Q: What surface does this nanobody cover on its target, a winged helix DNA-binding domain-containing protein from Prochlorococcus?

Target: MVDLASVAMTSEMELLDMRSKKRAAQAMRCLRFDTRFYTDAQTTGLNAEHVWQQARQYCLPGCSWFQRADAVEAAFRWLITVGVLRREVDGQGLTAKIRLTPLGRQLLEQSPGLPTQRAGIFERLQHNLRRLWPRQ

Starting nanobody: QVQLVEYGGGSVQAGGYLRLSCVASGSISSLYAVGWYRQAPGKERELVASILSDGKLLYADSVKGRFTISRDNAKNTVYLQMNSLKPEDTAVYYCAALRLYPNPTAYWGQGTQVTVSS

Backbone model:
């Protein structure tokens, strides 16, 4: 006999995992960082100033962060919030540099073209409003 | 600055109807999008419906055919007609607006409770 409590807990964990991956994939698709940004973040730490100065390498059409380095930092914070990026740690603690997380790596492996995919209007609207909504 | 105030929430039985209103302090025609989000207890906020500045209407799949969004520019108001309500529609409904220029800015109402009992 299947334990109903166990089945309910498993279903909830799967729903939470799917929603986490959906938000992460949405952010990767909507923020318009090129695939190169994520692959570079996989192998080395990147800071916002460098990424902004190298926007030619990292920016896709529709990118909104290339205007200012603080817009790049805001995009980093959102990618951290949805679990795609993390702050790099050194011997003195967290740095301004970011790295790709295991979740970000998994999403790229499962869908290598994910960052370059075009998001529809509904997805872009949902992403922007979700990103600008205060965390609860 | 844009302020949004929601009206029309309440309790109804499944199969019932409600109409939500969102009254804006500024012109809604200058905004990229105005619409509705909802958040059920323990769930994430989800987009329900939106009107874009060009008049395009967007709906979540879960509400298509049951909910209708509309606006009245003279009253500076956006409406959400909710028909054939289900218990899973129970949530706090927020009016939300997005201005894209000069900088992307979101405006949120305080929320109104909708409760659908079986």
């Amino acid at each position: 006999m299947v334990d109903l409590a166990s089945v309910a807990m498993t279903s909830e964990m799967e729903l939470l995992d799917m929603r986490s991956k959906k938000r992460a994939a949405q952010a990767m698709r909507c923020l318009r960082f090129d695939t190169r940004f994520y692959t570079d973040a996989q192998t080395t730490g990147l800071n916002a100033e460098h990424v902004w100065q190298q926007a030619r390498q990292y920016c896709l059409p529709g990118c909104s962060w290339f205007q200012r380095a603080d817009a790049v930092e805001a995009a980093f914070r959102w990618l951290i919030t949805v679990g795609v990026l993390r702050r790099e740690v050194d011997g003195q603690g967290l740095t301004a540099k970011i790295r790709l997380t295991p979740l970000g790596r998994q999403l790229l492996e499962q869908s290598p073209g994910l960052p370059t995919q075009r998001a529809g209007i509904f997805e872009r609207l949902q992403h922007n409003l979700r990103r600008l909504w205060p965390r609860q | 600055q844009v302020q949004l105030v929601e009206y029309g929430g309440g309790s109804v039985q499944a199969g019932g109807y409600l109409r939500l209103s969102c009254v804006a302090s500024g012109s809604i025609s200058s905004l990229y999008a105005v619409g509705w989000y909802r958040q059920a207890p323990g769930k994430e906020r989800e987009l329900v419906a939106s009107i874009l500045s060009d008049g395009k209407l967007l709906y979540a799949d879960s509400v298509k055919g049951r909910f209708t969004i509309s606006r009245d520019n003279a009253k500076n108001t956006v409406y959400l007609q909710m028909n054939s309500l289900k218990p899973e529609d129970t949530a706090v409904y927020y009016c939300a607006a997005l201005r894209l220029y000069p900088n992307p800015t979101a405006y949120w109402g305080q929320g109104t409770q909708v409760t659908v009992s079986s």

A: It covers a largely hydrophobic helical face near the target's C-terminus, made of Ile121, Phe122, Leu125, Leu129 and Leu132, with Trp133 in the loop beyond. Numbering is sequential along each chain, not by an antibody scheme. All structures and binding changes here are computed predictions, not measurements.

Q: The binder's Leu58, in CDR2, rests against the target's Ile121 and Phe122. What does L58F do?

A: It is predicted to be deleterious. The mutant has no reliable bound structure, so its contacts are unknown. A rigid aromatic ring may be too bulky beside those side chains.

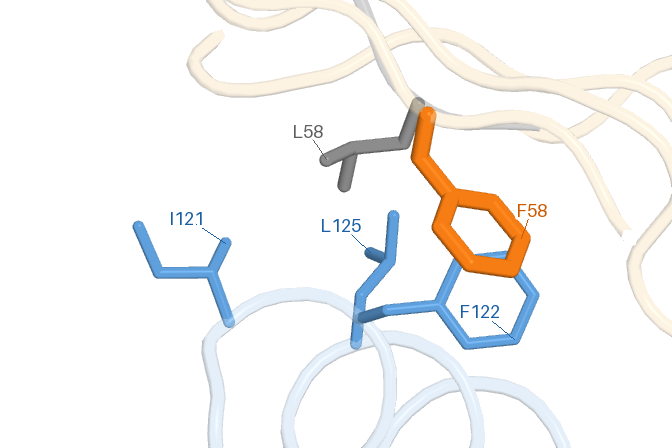
L58F is overlaid on the earlier pose, with the old side chain gray, the new one orange, and target Ile121, Phe122 and Leu125 blue. Only one of the repeated predictions is pictured each time, with dashes for its possible hydrogen bonds; some don't hold up in repeat predictions, and the text doesn't count them.

Q: And L58R, at the same leucine?

A: Weaker binding is predicted, so leucine stays. The placement is again uncertain, but a charged group would plausibly be a poor partner for the target's nonpolar Ile121 and Phe122.

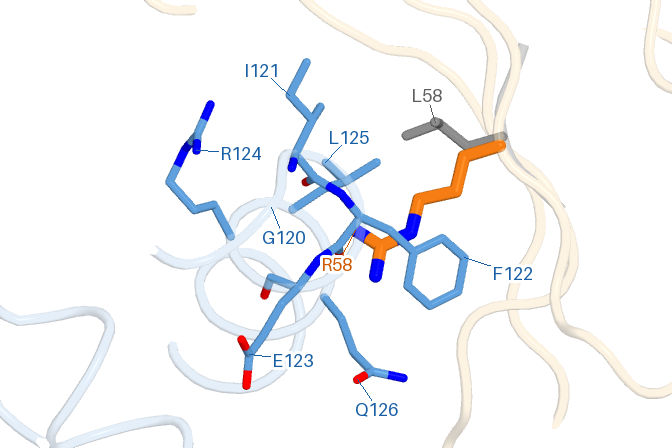
L58R is overlaid on the earlier pose near target Ile121, Phe122 and Arg124.

Q: In CDR3, Leu98 contacts the target's Leu125. How does L98F fare?

A: This mutant is predicted to bind more weakly than the start. No dependable pose emerges; perhaps the ring needs more room than the helix leaves.

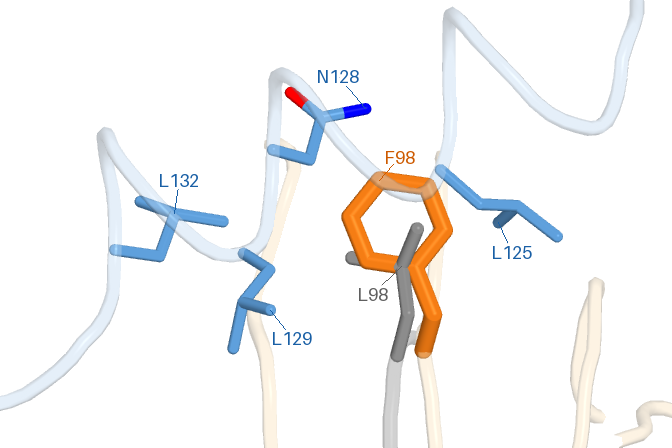
L98F is shown with target Leu125, Asn128, Leu129 and Leu132.

Q: The binder's Tyr32, in CDR1, grazes the target's Ile121, and Ser50, in CDR2, grazes its Leu125. What about Y32V+S50T?

A: The pair is predicted to be deleterious. One mutation removes a ring and the other adds a methyl group, but with no trustworthy structure, neither can be singled out.

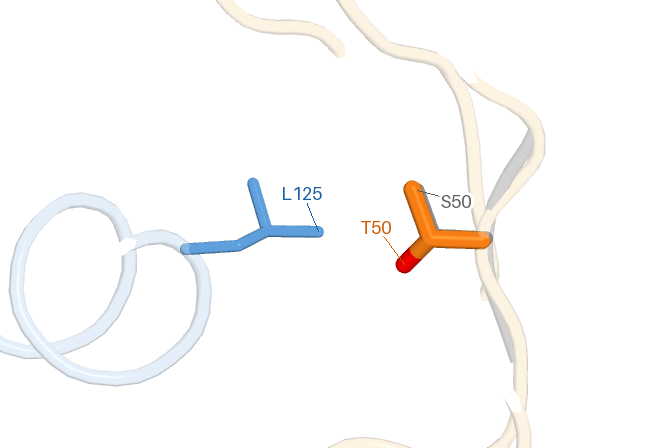
S50T is overlaid on the earlier pose beside target Leu125.

Q: Leu52 in CDR2 lightly touches the target's Ile121 and Leu125, while Pro104 in CDR3 just reaches its Leu132. What follows from L52G+P104I?

A: Predicted binding weakens, and the pose is unresolved. Adding glycine and removing proline could each loosen a loop, though that is only an inference.

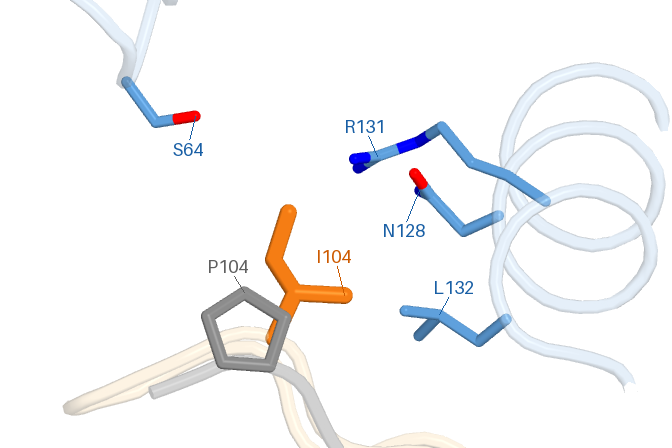
P104I is shown with target Ser64, Asn128, Arg131 and Leu132.

Q: Ala33 in CDR1 sits against the target's Leu125. What if A33G removes its methyl group?

A: That is predicted to be deleterious. The new arrangement is unclear, but the cost may be a lost nonpolar contact or a more flexible backbone.

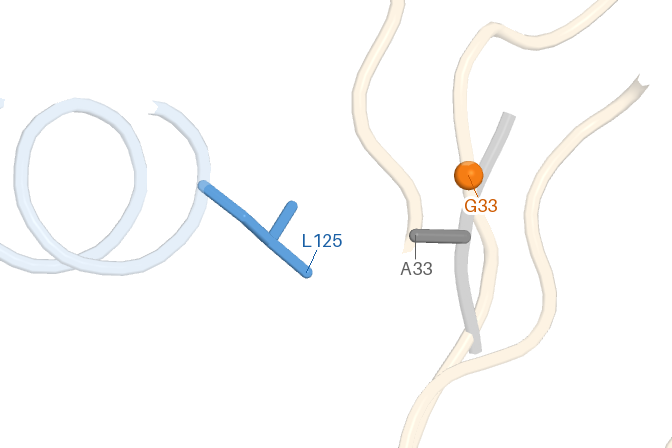
A33G is shown beside target Leu125.

Q: What about Y32I alone, at the CDR1 tyrosine that skims the target's Ile121?

A: It is predicted to bind more weakly, with no settled pose. So light a contact hardly explains the loss; the ring may help shape the loop.

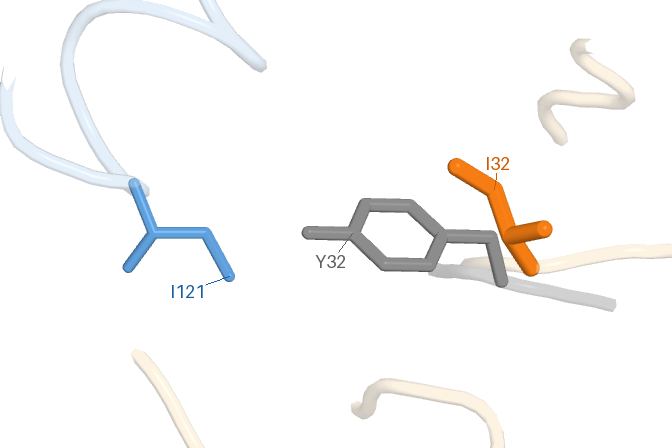
Y32I is shown beside target Ile121.

Q: A33D+A106I changes two binder alanines, the first against the target's Leu125 and the second, in CDR3, against its Leu132. What happens?

A: Together they are predicted to be deleterious. The nanobody cannot be placed with confidence. A charge beside the target's Leu125 or crowding at its Leu132 could be responsible.

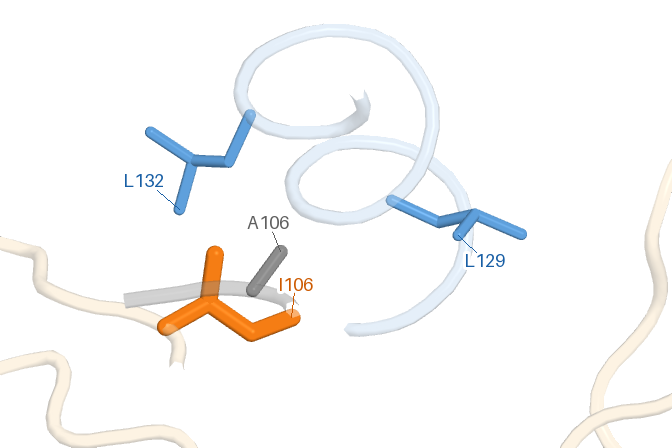
A106I is shown with target Leu129 and Leu132.

Q: S50L enlarges the CDR2 serine at the edge of the target's Leu125. How does that compare?

A: Binding is predicted to be weaker than at the start. No new contacts can be assigned. Leucine suits a hydrophobic face chemically, so space may be the limitation.

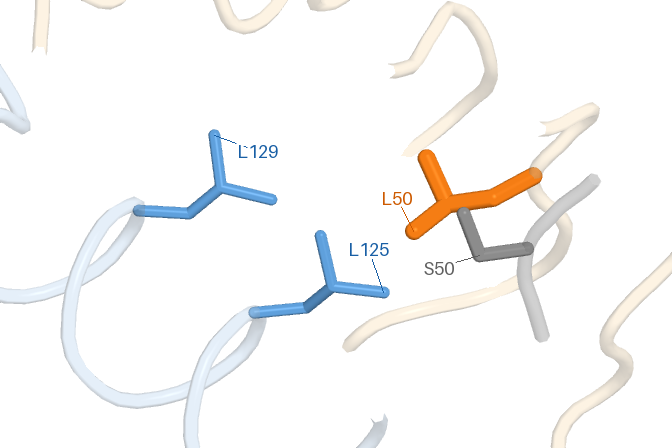
S50L is shown with target Leu125 and Leu129.

Q: And L52D+A106T, replacing the leucine near the target's Ile121 and Leu125 and the alanine on its Leu132?

A: The predicted effect is deleterious, leaving the start as the best design so far. The geometry is uncertain, but both mutations bring polar groups toward nonpolar side chains, where shedding water would be costly.

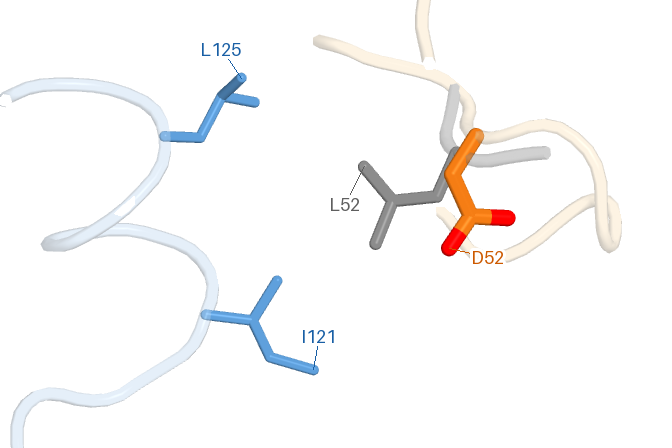
L52D is overlaid on the earlier pose near target Ile121 and Leu125.

Q: Tyr101 in CDR3 makes no consistent contact with the target. What does Y101G do?

A: It is predicted to be beneficial and is carried forward. Glycine makes no lasting contact either, so contacts at this position don't explain the gain. It may let CDR3 adopt a more suitable shape.

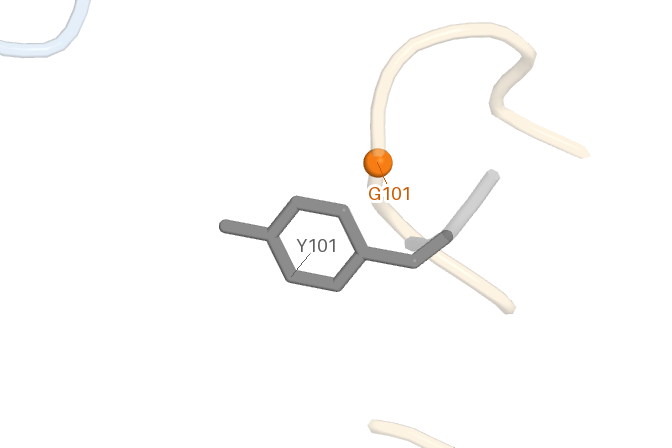
Y101G is shown with the old binder overlaid on the new pose and no target residue close enough to draw.

Q: In that design, the binder's Leu58 contacts only the target's Ile121, and Val34 in CDR1 has no regular target partner. What about V34I+L58I?

A: This mutant is predicted to bind more tightly, and both mutations join Y101G. The binder's Ile58 meets the target's Ile121, Phe122 and Leu125, while Ile34 stays out of the interface. Isoleucine's branching may fit this patch better than leucine, without the bulk of phenylalanine or the charge of arginine. Still, V34I could act indirectly, so the credit belongs to the pair.

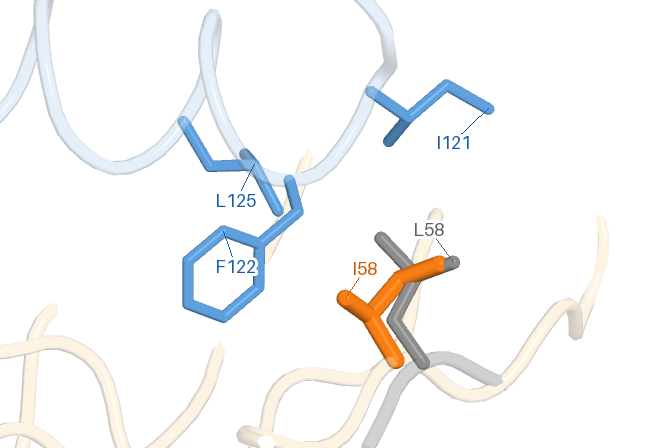
L58I is shown with target Ile121, Phe122 and Leu125.

Q: The binder's Leu52 now lies against the target's Ile121 and Leu125. What comes of L52I?

A: It is predicted to be neutral, and leucine is retained. Isoleucine meets the same residues, suggesting that either branched hydrophobic side chain serves here.

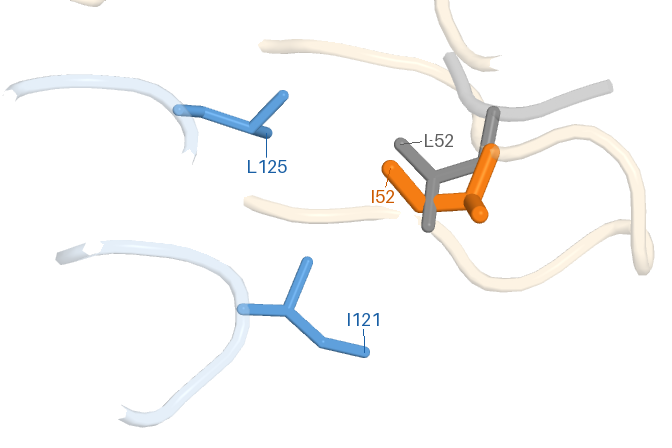
L52I is shown with target Ile121 and Leu125.

Q: Ala96, at the base of CDR3, only brushes the target's Leu129. How does A96F fare?

A: It is predicted to bind far more tightly and becomes the best design so far. The new ring presses against the target's Leu129. Elsewhere, the binder's Tyr37 gains contact with target Trp133, its Leu47 reaches target Leu129, and its Trp108 hydrogen-bonds to the backbone of target Leu132. Phenylalanine probably fills a gap left by alanine and helps seat the helix against the framework.

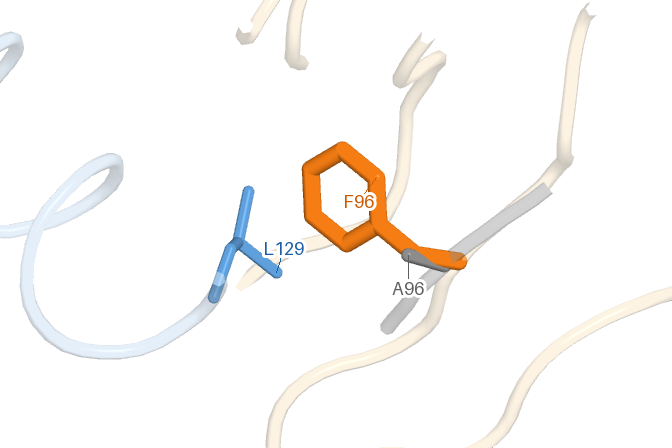
A96F is shown beside target Leu129.

Q: The binder's Leu98 now rests on the target's Asn128, and Ser50 still grazes target Leu125. What does S50R+L98I do?

A: It is predicted to be strongly deleterious and is dropped. There is no credible pose to inspect. A long, charged arginine may disrupt the hydrophobic face, though altered branching at position 98 could also matter.

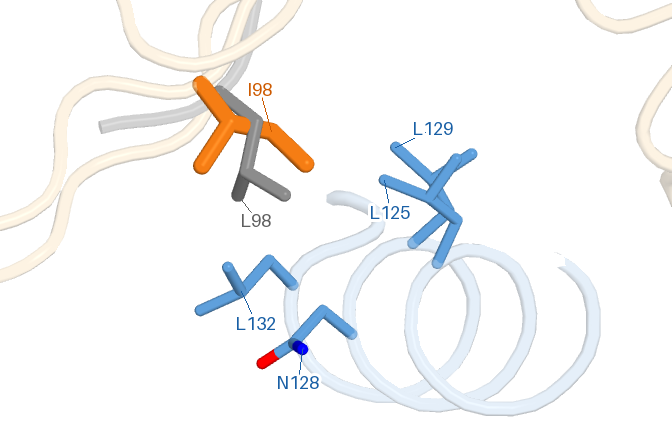
L98I is overlaid on the earlier pose near target Leu125, Asn128, Leu129 and Leu132.

Q: And S50D+L98V, at those same two residues?

A: Much weaker binding is predicted, again without a reliable structure. Either charge may be unwelcome at position 50, but both mutants also lose the binder's Leu98, so the causes cannot be separated.

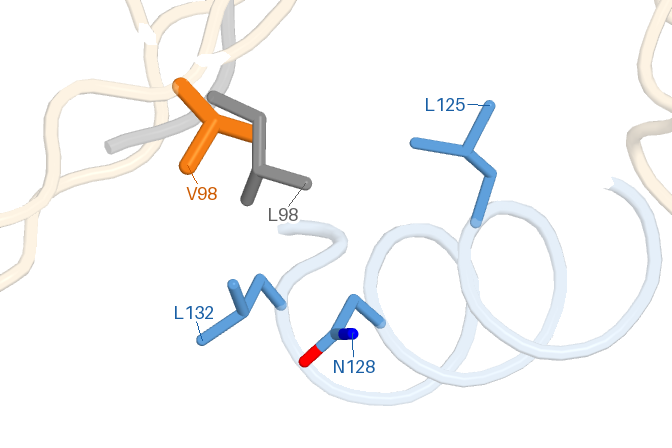
L98V is overlaid on the earlier pose near target Leu125, Asn128 and Leu132.

Q: Asn103 in CDR3 has glancing contacts with the target's Arg68, Asp70 and Ala71. What about N103G?

A: Predicted binding is about the same, so asparagine stays. Glycine keeps only a faint contact with the target's Arg68, suggesting that the others contribute little.

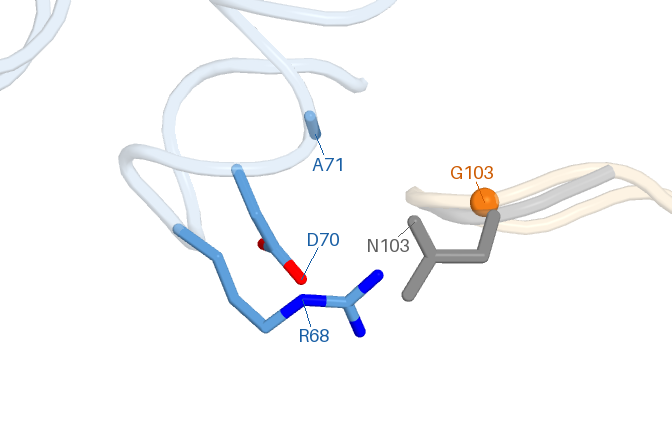
N103G is shown with target Arg68, Asp70 and Ala71.

Q: Thr105, also in CDR3, just reaches the target's Leu132. What does T105L change?

A: The mutation is predicted to be neutral and is not kept. Leucine makes the same marginal contact, so its extra hydrophobic surface probably goes unused.

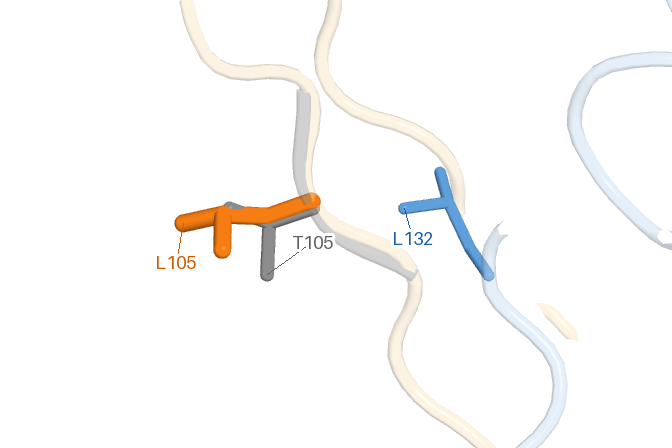
T105L is shown beside target Leu132.

Q: Which design is best overall?

A: The one carrying V34I+L58I+A96F+Y101G. It is predicted to bind far more tightly than the start, with a confidently modelled interface.

Final nanobody: QVQLVEYGGGSVQAGGYLRLSCVASGSISSLYAIGWYRQAPGKERELVASILSDGKLIYADSVKGRFTISRDNAKNTVYLQMNSLKPEDTAVYYCFALRLGPNPTAYWGQGTQVTVSS

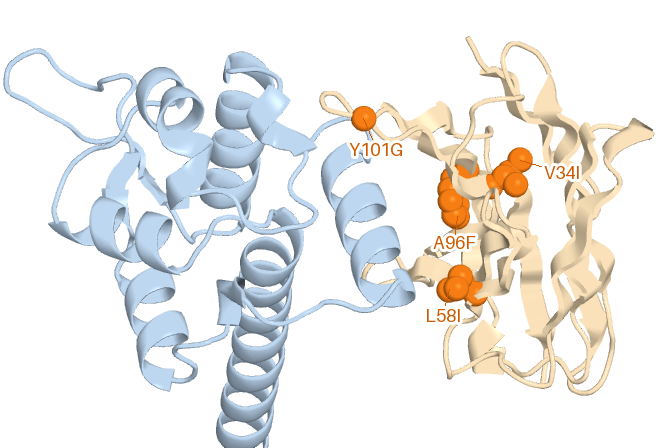
The final complex shows the target in pale blue and the binder in pale orange, with V34I+L58I+A96F+Y101G marked by orange spheres.

Q: What does this target want from a binder?

A: The predictions favor a closely fitted hydrophobic surface along the helix. At one end, the binder's aliphatic Leu47, Leu52 and Ile58 cover the patch formed by the target's Ile121, Phe122 and Leu125. At the other, the binder's aromatic Tyr37, Tyr94, Phe96 and Trp108 gather around the target's Leu129 and Trp133, with phenylalanine at 96 giving the largest predicted gain. The framework also supplies polar contacts: a salt bridge from Glu44 to the target's Arg130, and the hydrogen bond from Trp108 to the target's backbone.

In the binder's loops, the predictions favor glycine over tyrosine at 101 and keeping Tyr32, Ala33, Ser50 and Leu98, while the swaps at 103 and 105 make little difference. They disfavor phenylalanine at 58 or 98, leucine at 50 and arginine at 58. Charges at 33, 50 and 52 also look unfavorable, although that evidence comes only from paired mutations. Added bulk appears to pay only where this surface leaves room for it.